The binding site on this TfoX/Sxy family protein from Hyphomicrobiales poses a mixed chemical problem. Phenylalanine and methionine side chains lie among arginines and lysines, so a binder has to cover nonpolar surface while accommodating positive charge close by. The binder here is a helical miniprotein of 89 residues. All structures and binding effects below come from computation, not measurement.

Target sequence: MAVSKEFAECLREQFSVVPGSETRRMFGGVGVFRHGLMYALGTSGGRLAFKTDSETIPAFEAAHCEEWIHTRANGTTARMGYWYAPDYILDDPEAFEKWAFEAYVTAVRADSRKPAGKRKLK

Starting binder sequence: MSRRKRRLIREVKEEVRKLKERIEEDAKDLLEDVRDSLAEMIEEGRESDLSYFKYWFEEYVEYYKEETKKQLRDLVDRLIKMIKKAEKQ

Predicted complex (target, then binder):
């Protein structure tokens, strides 16, 4: 079940508040990238999720967000390290930018832990 | 070998089989997602997006590896507890 091109375009427009962001349809969803790092995604169900780690998850919990649990066609589930965005930011560009940029910072932290030959950022 | 030990061995084998089948199904589903996504990119002439595709695929694989490691460790821990509990009876 592929995500609609309309949803992908909506995400492209929303993420314009984080300069340098690019959206690409793949894997039945939308990947959101900045400087070669993926930091957010649109699910096949039309929902937005941000990359998280132990530093950011408490803020998602405080906002009563849900963890995105990927359910495969065979019914199995996987925890991908992404949490759904708070609903209120979808209509609040300043909040959206803050949450999105924090997710990008999370992607930067993850990249910094990779071996030097595998990092996207120098 | 006693009937109790044979039953315990069957339980161990069954739990191992369940995880093996789940891992095989997960790998199959991932490869189908790869096939379908790449086919769509080819049909739409989006070969310039292959580096983004590879990035997401590598993240997916890394996550899958870590989940599989956890599942394997958790299974063995559960099986050991099951065997030790059976020996106390």
């Amino acid at each position: 079940m592929a995500v609609s091109k309309e949803f992908a375009e909506c995400l492209r427009e929303q993420f314009s508040v984080v300069p340098g962001s690019e959206t690409r349809r793949m894997f039945g969803g939308v990947g959101v990238f900045r400087h070669g790092l993926m930091y957010a995604l649109g699910t096949s169900g039309g929902r937005l999720a941000f990359k998280t780690d132990s530093e950011t998850i408490p803020a998602f919990e405080a906002a009563h967000c849900e963890e995105w649990i990927h359910t495969r066609a065979n019914g199995t589930t996987a925890r991908m390290g992404y949490w759904y965005a708070p609903d209120y930011i979808l209509d609040d560009p300043e909040a959206f930018e803050k949450w999105a940029f924090e997710a990008y910072v999370t992607a930067v932290r993850a990249d910094s832990r990779k071996p030097a030959g595998k990092r996207k950022l120098k | 070998m006693s009937r109790r030990k044979r039953r315990l061995i069957r339980e161990v084998k069954e739990e191992v089989r369940k995880l093996k089948e789940r891992i095989e199904e997960d790998a199959k589903d991932l490869l189908e997602d790869v096939r379908d996504s790449l086919a769509e990119m080819i049909e739409e002439g989006r070969e310039s997006d292959l580096s983004y595709f590879k990035y997401w695929f590598e993240e997916y694989v890394e996550y899958y590896k870590e989940e599989t490691k956890k599942q394997l460790r958790d299974l063995v821990d559960r099986l050991i507890k099951m065997i030790k509990k059976a020996e106390k009876q």

Each round makes one mutation in the parent, the best design up to that point.

## Round 1: R22K

R22K changes a residue in the binder's first helix that rests against target T76. Predicted binding strength is about level with the parent, which is retained. The lysine still meets T76, although it lies near the like charge of target R72. The guanidinium group appears dispensable here.

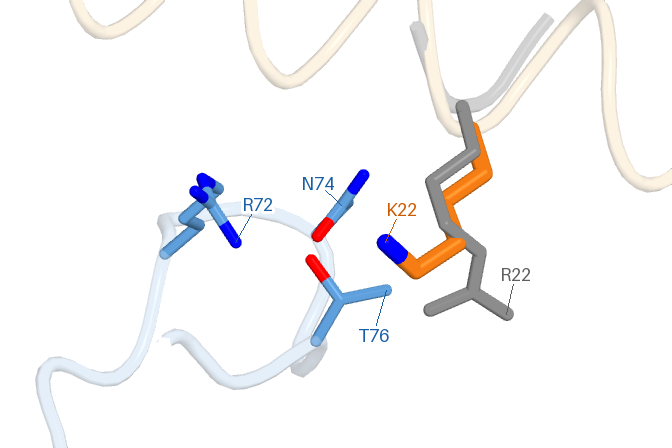
R22K beside target R72, N74 and T76, with the old side chain in gray, the new one in orange and target residues in blue. Dashes in these pictures mark polar contacts in a single prediction; the text goes by what most predictions agree on, which may be fewer bonds.

## Round 2: M41F

M41F replaces a methionine in the binder's second helix that contacts target M26. The predicted result is a large loss of binding relative to the parent. No reliable bound arrangement emerges. A rigid ring may fit poorly where a flexible chain can adapt.

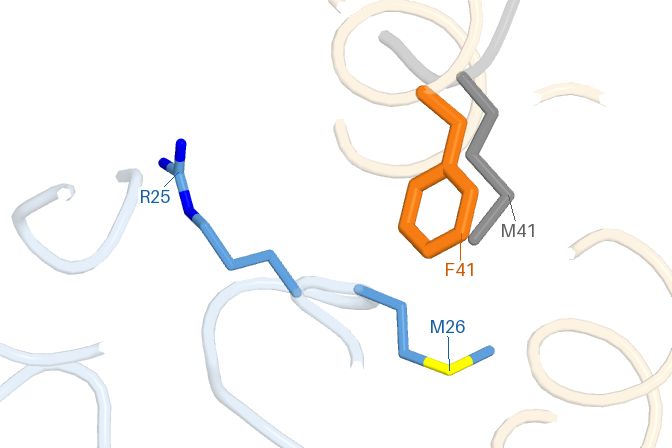
M41F with target R25 and M26.

## Round 3: S37W

Binder S37, in the second helix, touches target F27 and hydrogen-bonds to its backbone. With S37W, the complex is expected to be much less stable. The variant cannot be placed on the target with confidence. Tryptophan removes the hydroxyl and probably crowds a close approach to the target's main chain.

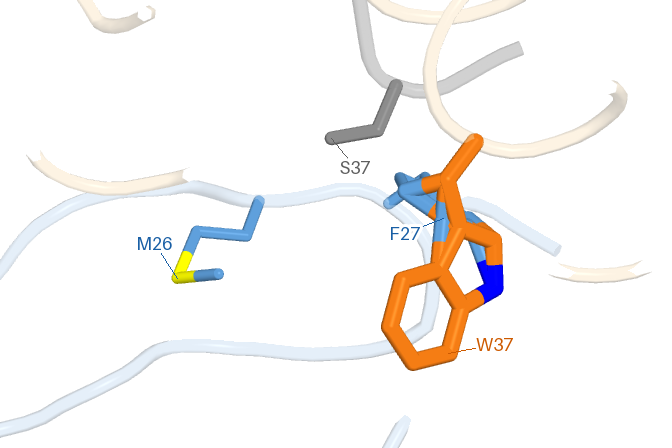
S37W with target M26 and F27.

## Round 4: E67Y

E67Y alters a residue in the binder's fourth helix with no lasting target contact. If tested, it is predicted to come out about even with the parent, and it is not carried forward. The tyrosine only grazes target T77, probably covering too little surface to matter.

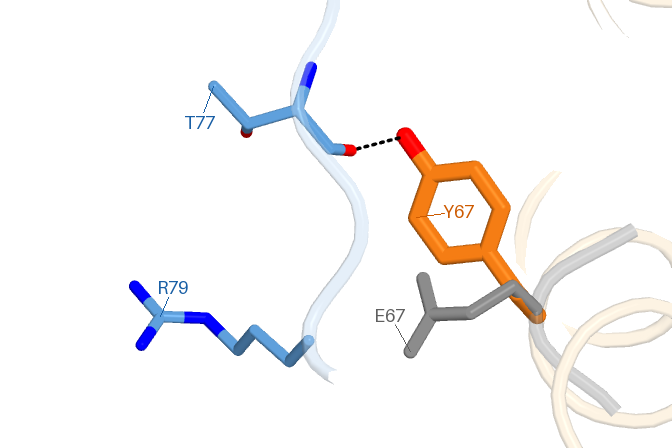
E67Y with target T77 and R79.

## Round 5: E40W

Binder E40, in the second helix, forms a salt bridge with target R25. The E40W mutation severely compromises predicted affinity. Its binding geometry is uncertain, but the charge pair is necessarily gone, and the bulky indole may add a steric cost.

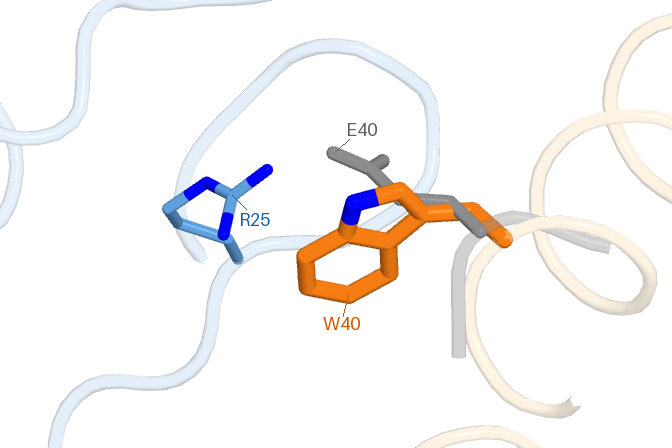
E40W, superimposed on the parent's pose, with target R25.

## Round 6: W56M

W56, in the binder's third helix, nestles among target M26, F27, V30, G31, M38 and L41. If W56M is made, binding is predicted to be poorer. The model settles on no dependable complex. Methionine is also hydrophobic, so the loss suggests that this patch needs the size and flat shape of the indole.

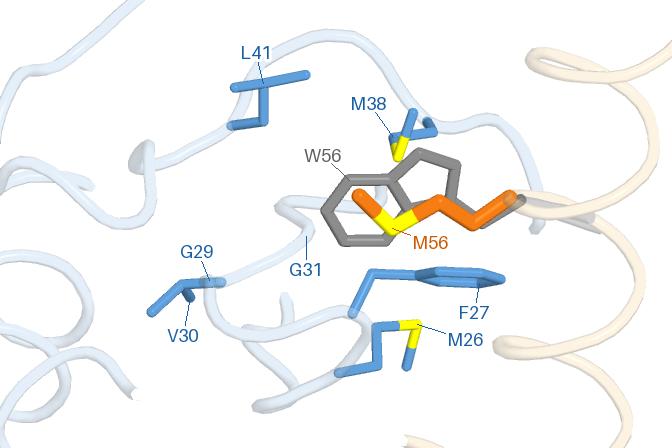
W56M among target M26, F27, G29, V30, G31, M38 and L41.

## Round 7: E40L

E40L puts leucine in place of the binder glutamate paired with target R25. Modelled binding strength is lower than for the parent. The leucine only brushes R25. Since a side chain of modest size also falls short, the missing charge probably matters apart from bulk.

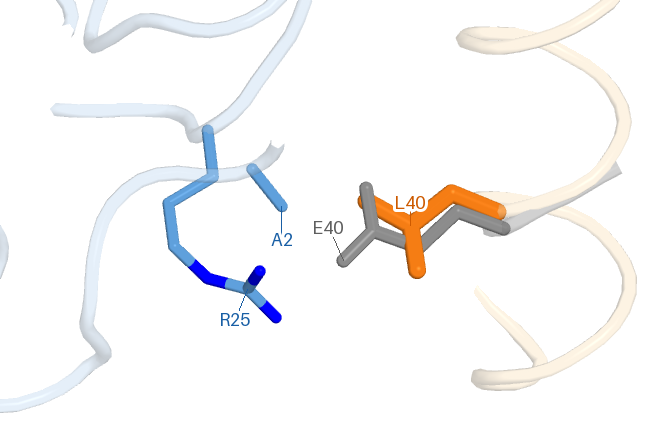
E40L with target A2 and R25.

## Round 8: D49L

Binder D49, in the third helix, lies against target R24 and forms a salt bridge with it. For D49L, the computed result is a large loss of binding. No trustworthy pose is found. Leucine could offer nonpolar contact but cannot balance the arginine's charge, which is the likely cost.

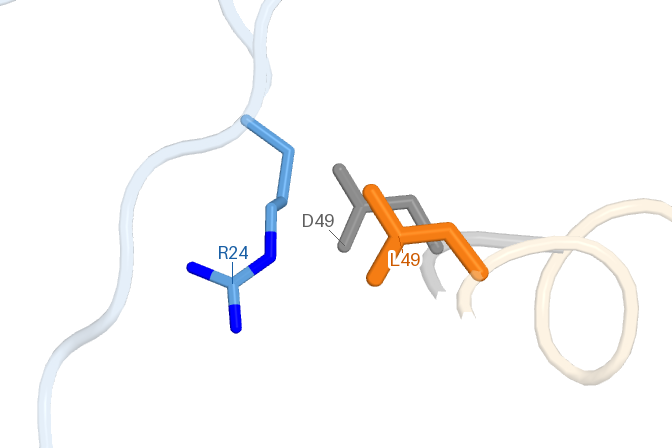
D49L, superimposed on the parent's pose, with target R24.

## Round 9: E44Q

E44, in the binder's second helix, makes salt bridges with target K5 and R25. Should the binder acquire E44Q, the complex is expected to be less stable. The glutamine keeps only a marginal contact with R25. Because the amide has nearly the same shape as the carboxylate, the result points to the charge itself.

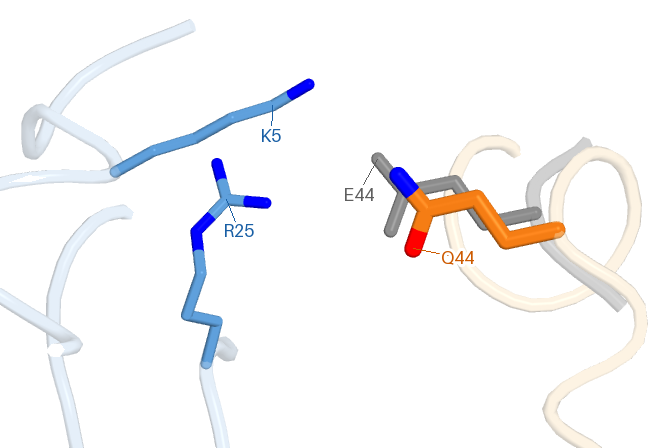
E44Q with target K5 and R25.

## Round 10: E43R

E43R reverses the charge of a residue in the binder's second helix that has no persistent target contact. The variant is predicted to come out ahead and becomes the new parent. The arginine makes no persistent contact either, so the interface does not explain the gain. One possibility is that it relieves repulsion between the binder's own E40 and E44 and their formerly acidic neighbor.

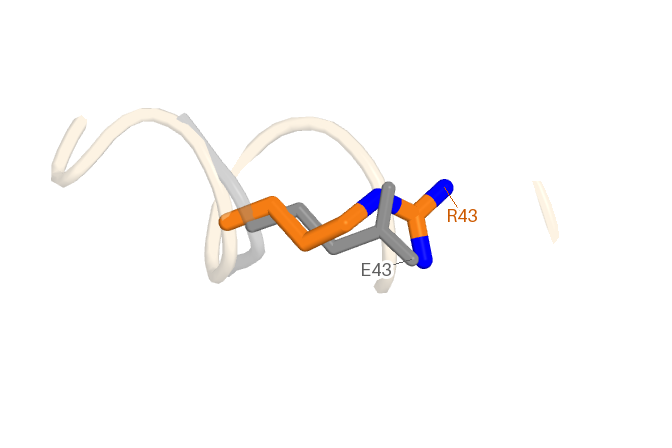
E43R, with no target residue near enough to be drawn.

## Round 11: D49Y

D49Y substitutes an aromatic ring for the binder aspartate paired with target R24. The mutation sharply reduces predicted affinity, and the bound arrangement is unresolved. Tyrosine can stack on arginine in principle, but its similar outcome to leucine suggests that this spot needs a compact acid.

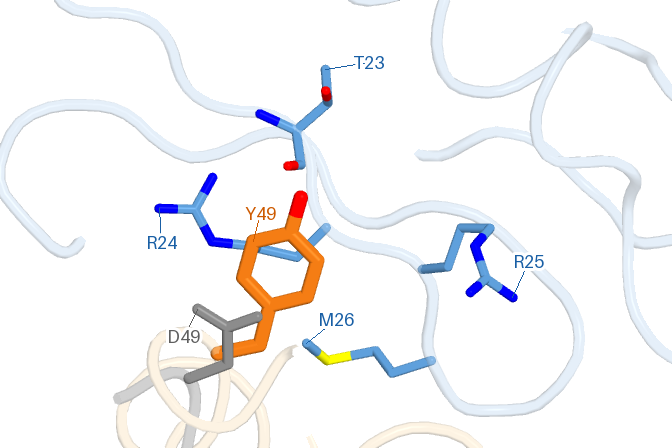
D49Y, superimposed on the parent's pose, with target T23, R24, R25 and M26.

## Round 12: E59D

In the parent, E59 of the third helix forms a salt bridge with target K51 and a hydrogen bond with target Y82. With E59D, binding is expected to be poorer. Aspartate keeps the salt bridge but loses Y82, and binder D33 and Y60 lose contact with target F27. Charge alone seems insufficient, with glutamate's extra methylene supplying useful reach.

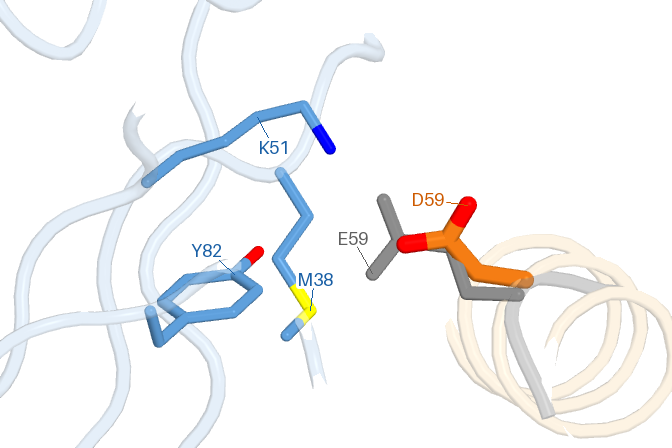
E59D with target M38, K51 and Y82.

## Round 13: Y63M

Y63, in the binder's third helix, covers target A78, R79 and M80 and hydrogen-bonds to the R79 backbone. Computed binding strength for Y63M is about level with the parent, which stays in place. Methionine retains A78 and M80 while giving up R79, and binder E67 now meets A78. Nonpolar contact appears to be enough here.

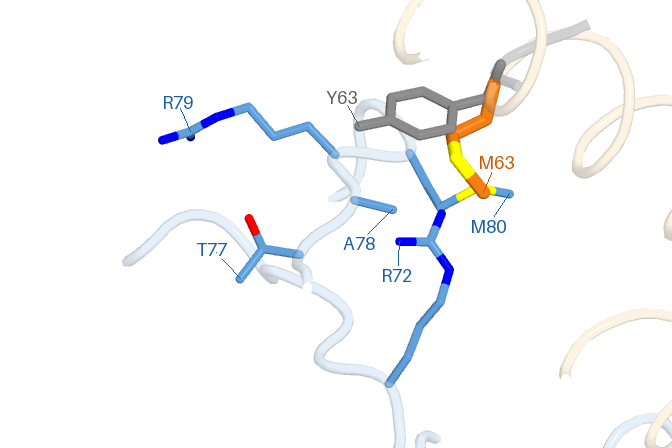
Y63M with target R72, T77, A78, R79 and M80.

## Round 14: E40R

E40R places a positive charge where the binder's glutamate pairs with target R25. The predicted result is a loss of binding relative to the parent. The new arginine finds no lasting partner and may be repelled by R25. Tryptophan, leucine and arginine all lack the carboxylate, which is the simplest explanation for their shared decline.

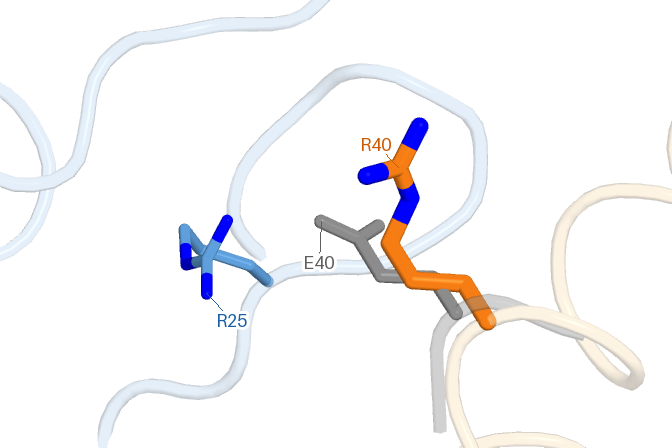
E40R with target R25.

## Round 15: D33T

Binder D33, in the second helix, sits against target F27. With D33T, the modelled complex is less stable. Threonine still touches F27, but binder Y60 loses that ring and gains a hydrogen bond to target R72. The cost may be indirect, through poorer coverage of F27 or threonine's lower preference for helices.

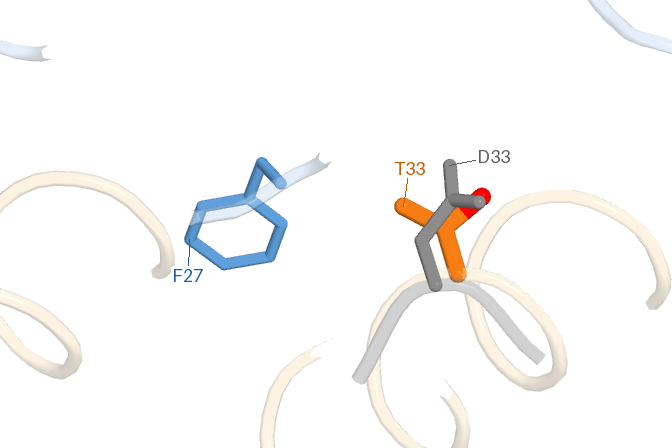
D33T with target F27.

## Round 16: Y55D

Y55, in the binder's third helix, contacts target F33, L37, M38 and K120. If tested, Y55D is expected to finish about even with the parent, and it is not adopted. Aspartate keeps F33 and forms a salt bridge with K120, while binder W56 gains contact with target G29. The new charge pair plausibly offsets the lost packing on L37 and M38.

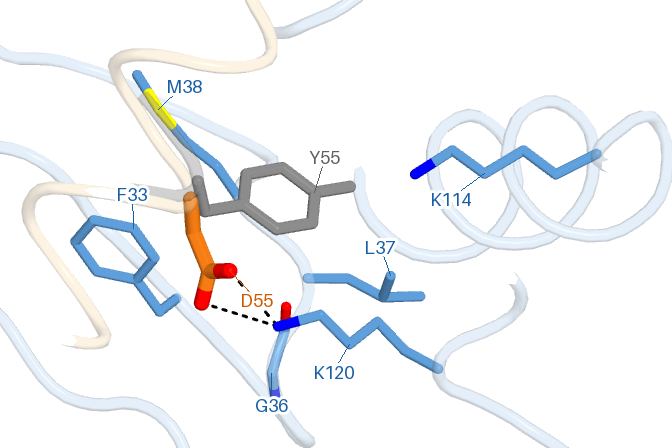
Y55D with target F33, G36, L37, M38, K114 and K120.

## Round 17: S37M

S37M replaces the binder serine that hydrogen-bonds to the backbone of target F27. The mutation greatly weakens predicted affinity, and no well-defined complex results. A flexible chain fares about as badly as tryptophan, suggesting a need for small size, the hydroxyl or both.

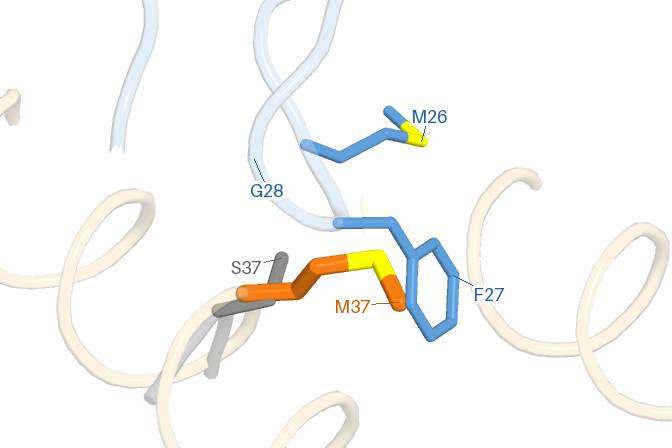
S37M, superimposed on the parent's pose, with target M26, F27 and G28.

## Round 18: Y63V

Y63V shortens the binder side chain that spans target A78, R79 and M80 and bonds to the R79 backbone. Binding is predicted to be better, and this variant becomes the parent. Valine keeps only the M80 contact, while binder Y60 gains one with target H70. As with methionine, the ring and hydroxyl seem unnecessary, and the smaller valine may let neighboring residues settle more favorably.

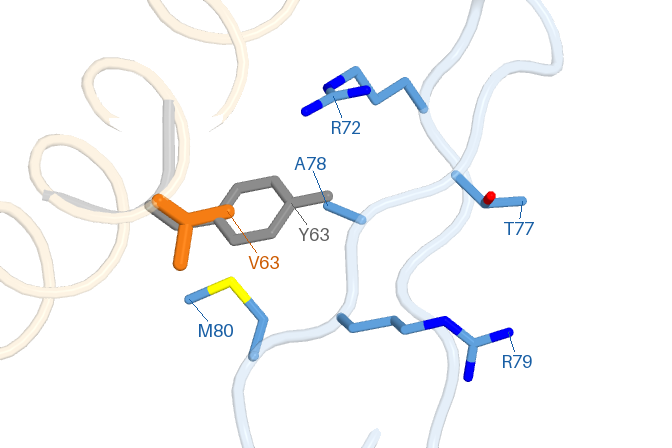
Y63V with target R72, T77, A78, R79 and M80.

## Round 19: K65S

K65S changes a binder loop residue that has no regular contact with the target. Predicted binding strength is far higher than for the parent, and the mutation is kept. Serine also stays clear of the target, but contacts shift elsewhere. Binder D29 trades a hydrogen bond to the backbone of target N74 for bonds to H70 and the A73 backbone. Binder D26 gives up hydrogen bonds to N74 and T76 and rests against N74 instead. The effect is presumably indirect, perhaps through loop shape or reduced positive charge, and the contacts do not establish its cause.

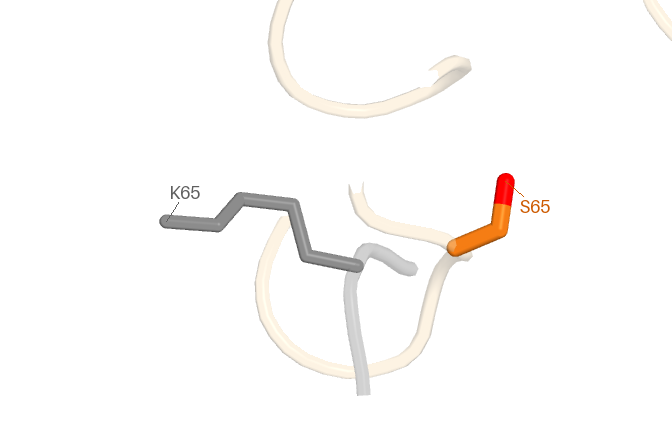
K65S, with no target residue within drawing range.

## The resulting design

The best design overall carries E43R, Y63V and K65S. It is predicted to bind far better than the starting design, and its interface is modelled with confidence.

Final binder sequence: MSRRKRRLIREVKEEVRKLKERIEEDAKDLLEDVRDSLAEMIREGRESDLSYFKYWFEEYVEVYSEETKKQLRDLVDRLIKMIKKAEKQ

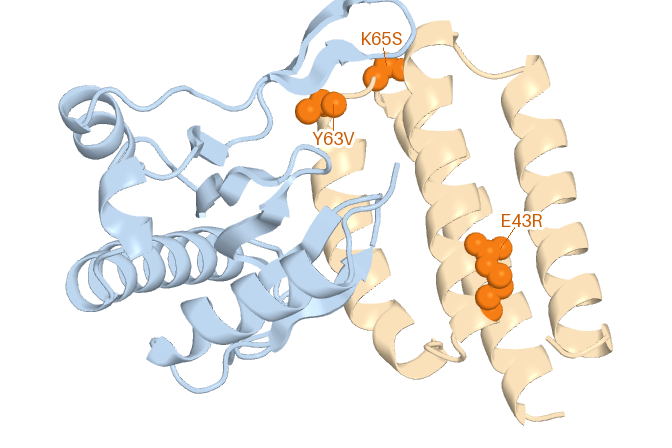
The whole final complex, with the target in pale blue, the binder in pale orange and side chains that differ from the start as orange spheres.

## What the target wants

The predictions favor a large aromatic at binder position 56, filling the patch formed by target M26, F27, V30, M38 and L41, with binder F53 and Y60 also covering F27. Around this core they favor acids matched to the target's basic residues: glutamates at 40 and 44 for R25, aspartate at 49 for R24, and glutamate at 59, long enough to reach both K51 and Y82. Close to target F27 and M26, the preferred binder residues are serine at 37, aspartate over threonine at 33, and methionine over phenylalanine at 41.

The periphery is more permissive. Binder position 63 does best with a small nonpolar residue against target M80, position 55 accepts tyrosine or aspartate, and the changes tried at 22 and 67 make little difference. Arginine at 43 and serine at 65 are favored without steady target contact, so positions outside the interface deserve attention. The predictions argue against removing or reversing the paired negative charges, shortening E59, shrinking W56 and adding bulk at 37 or 41.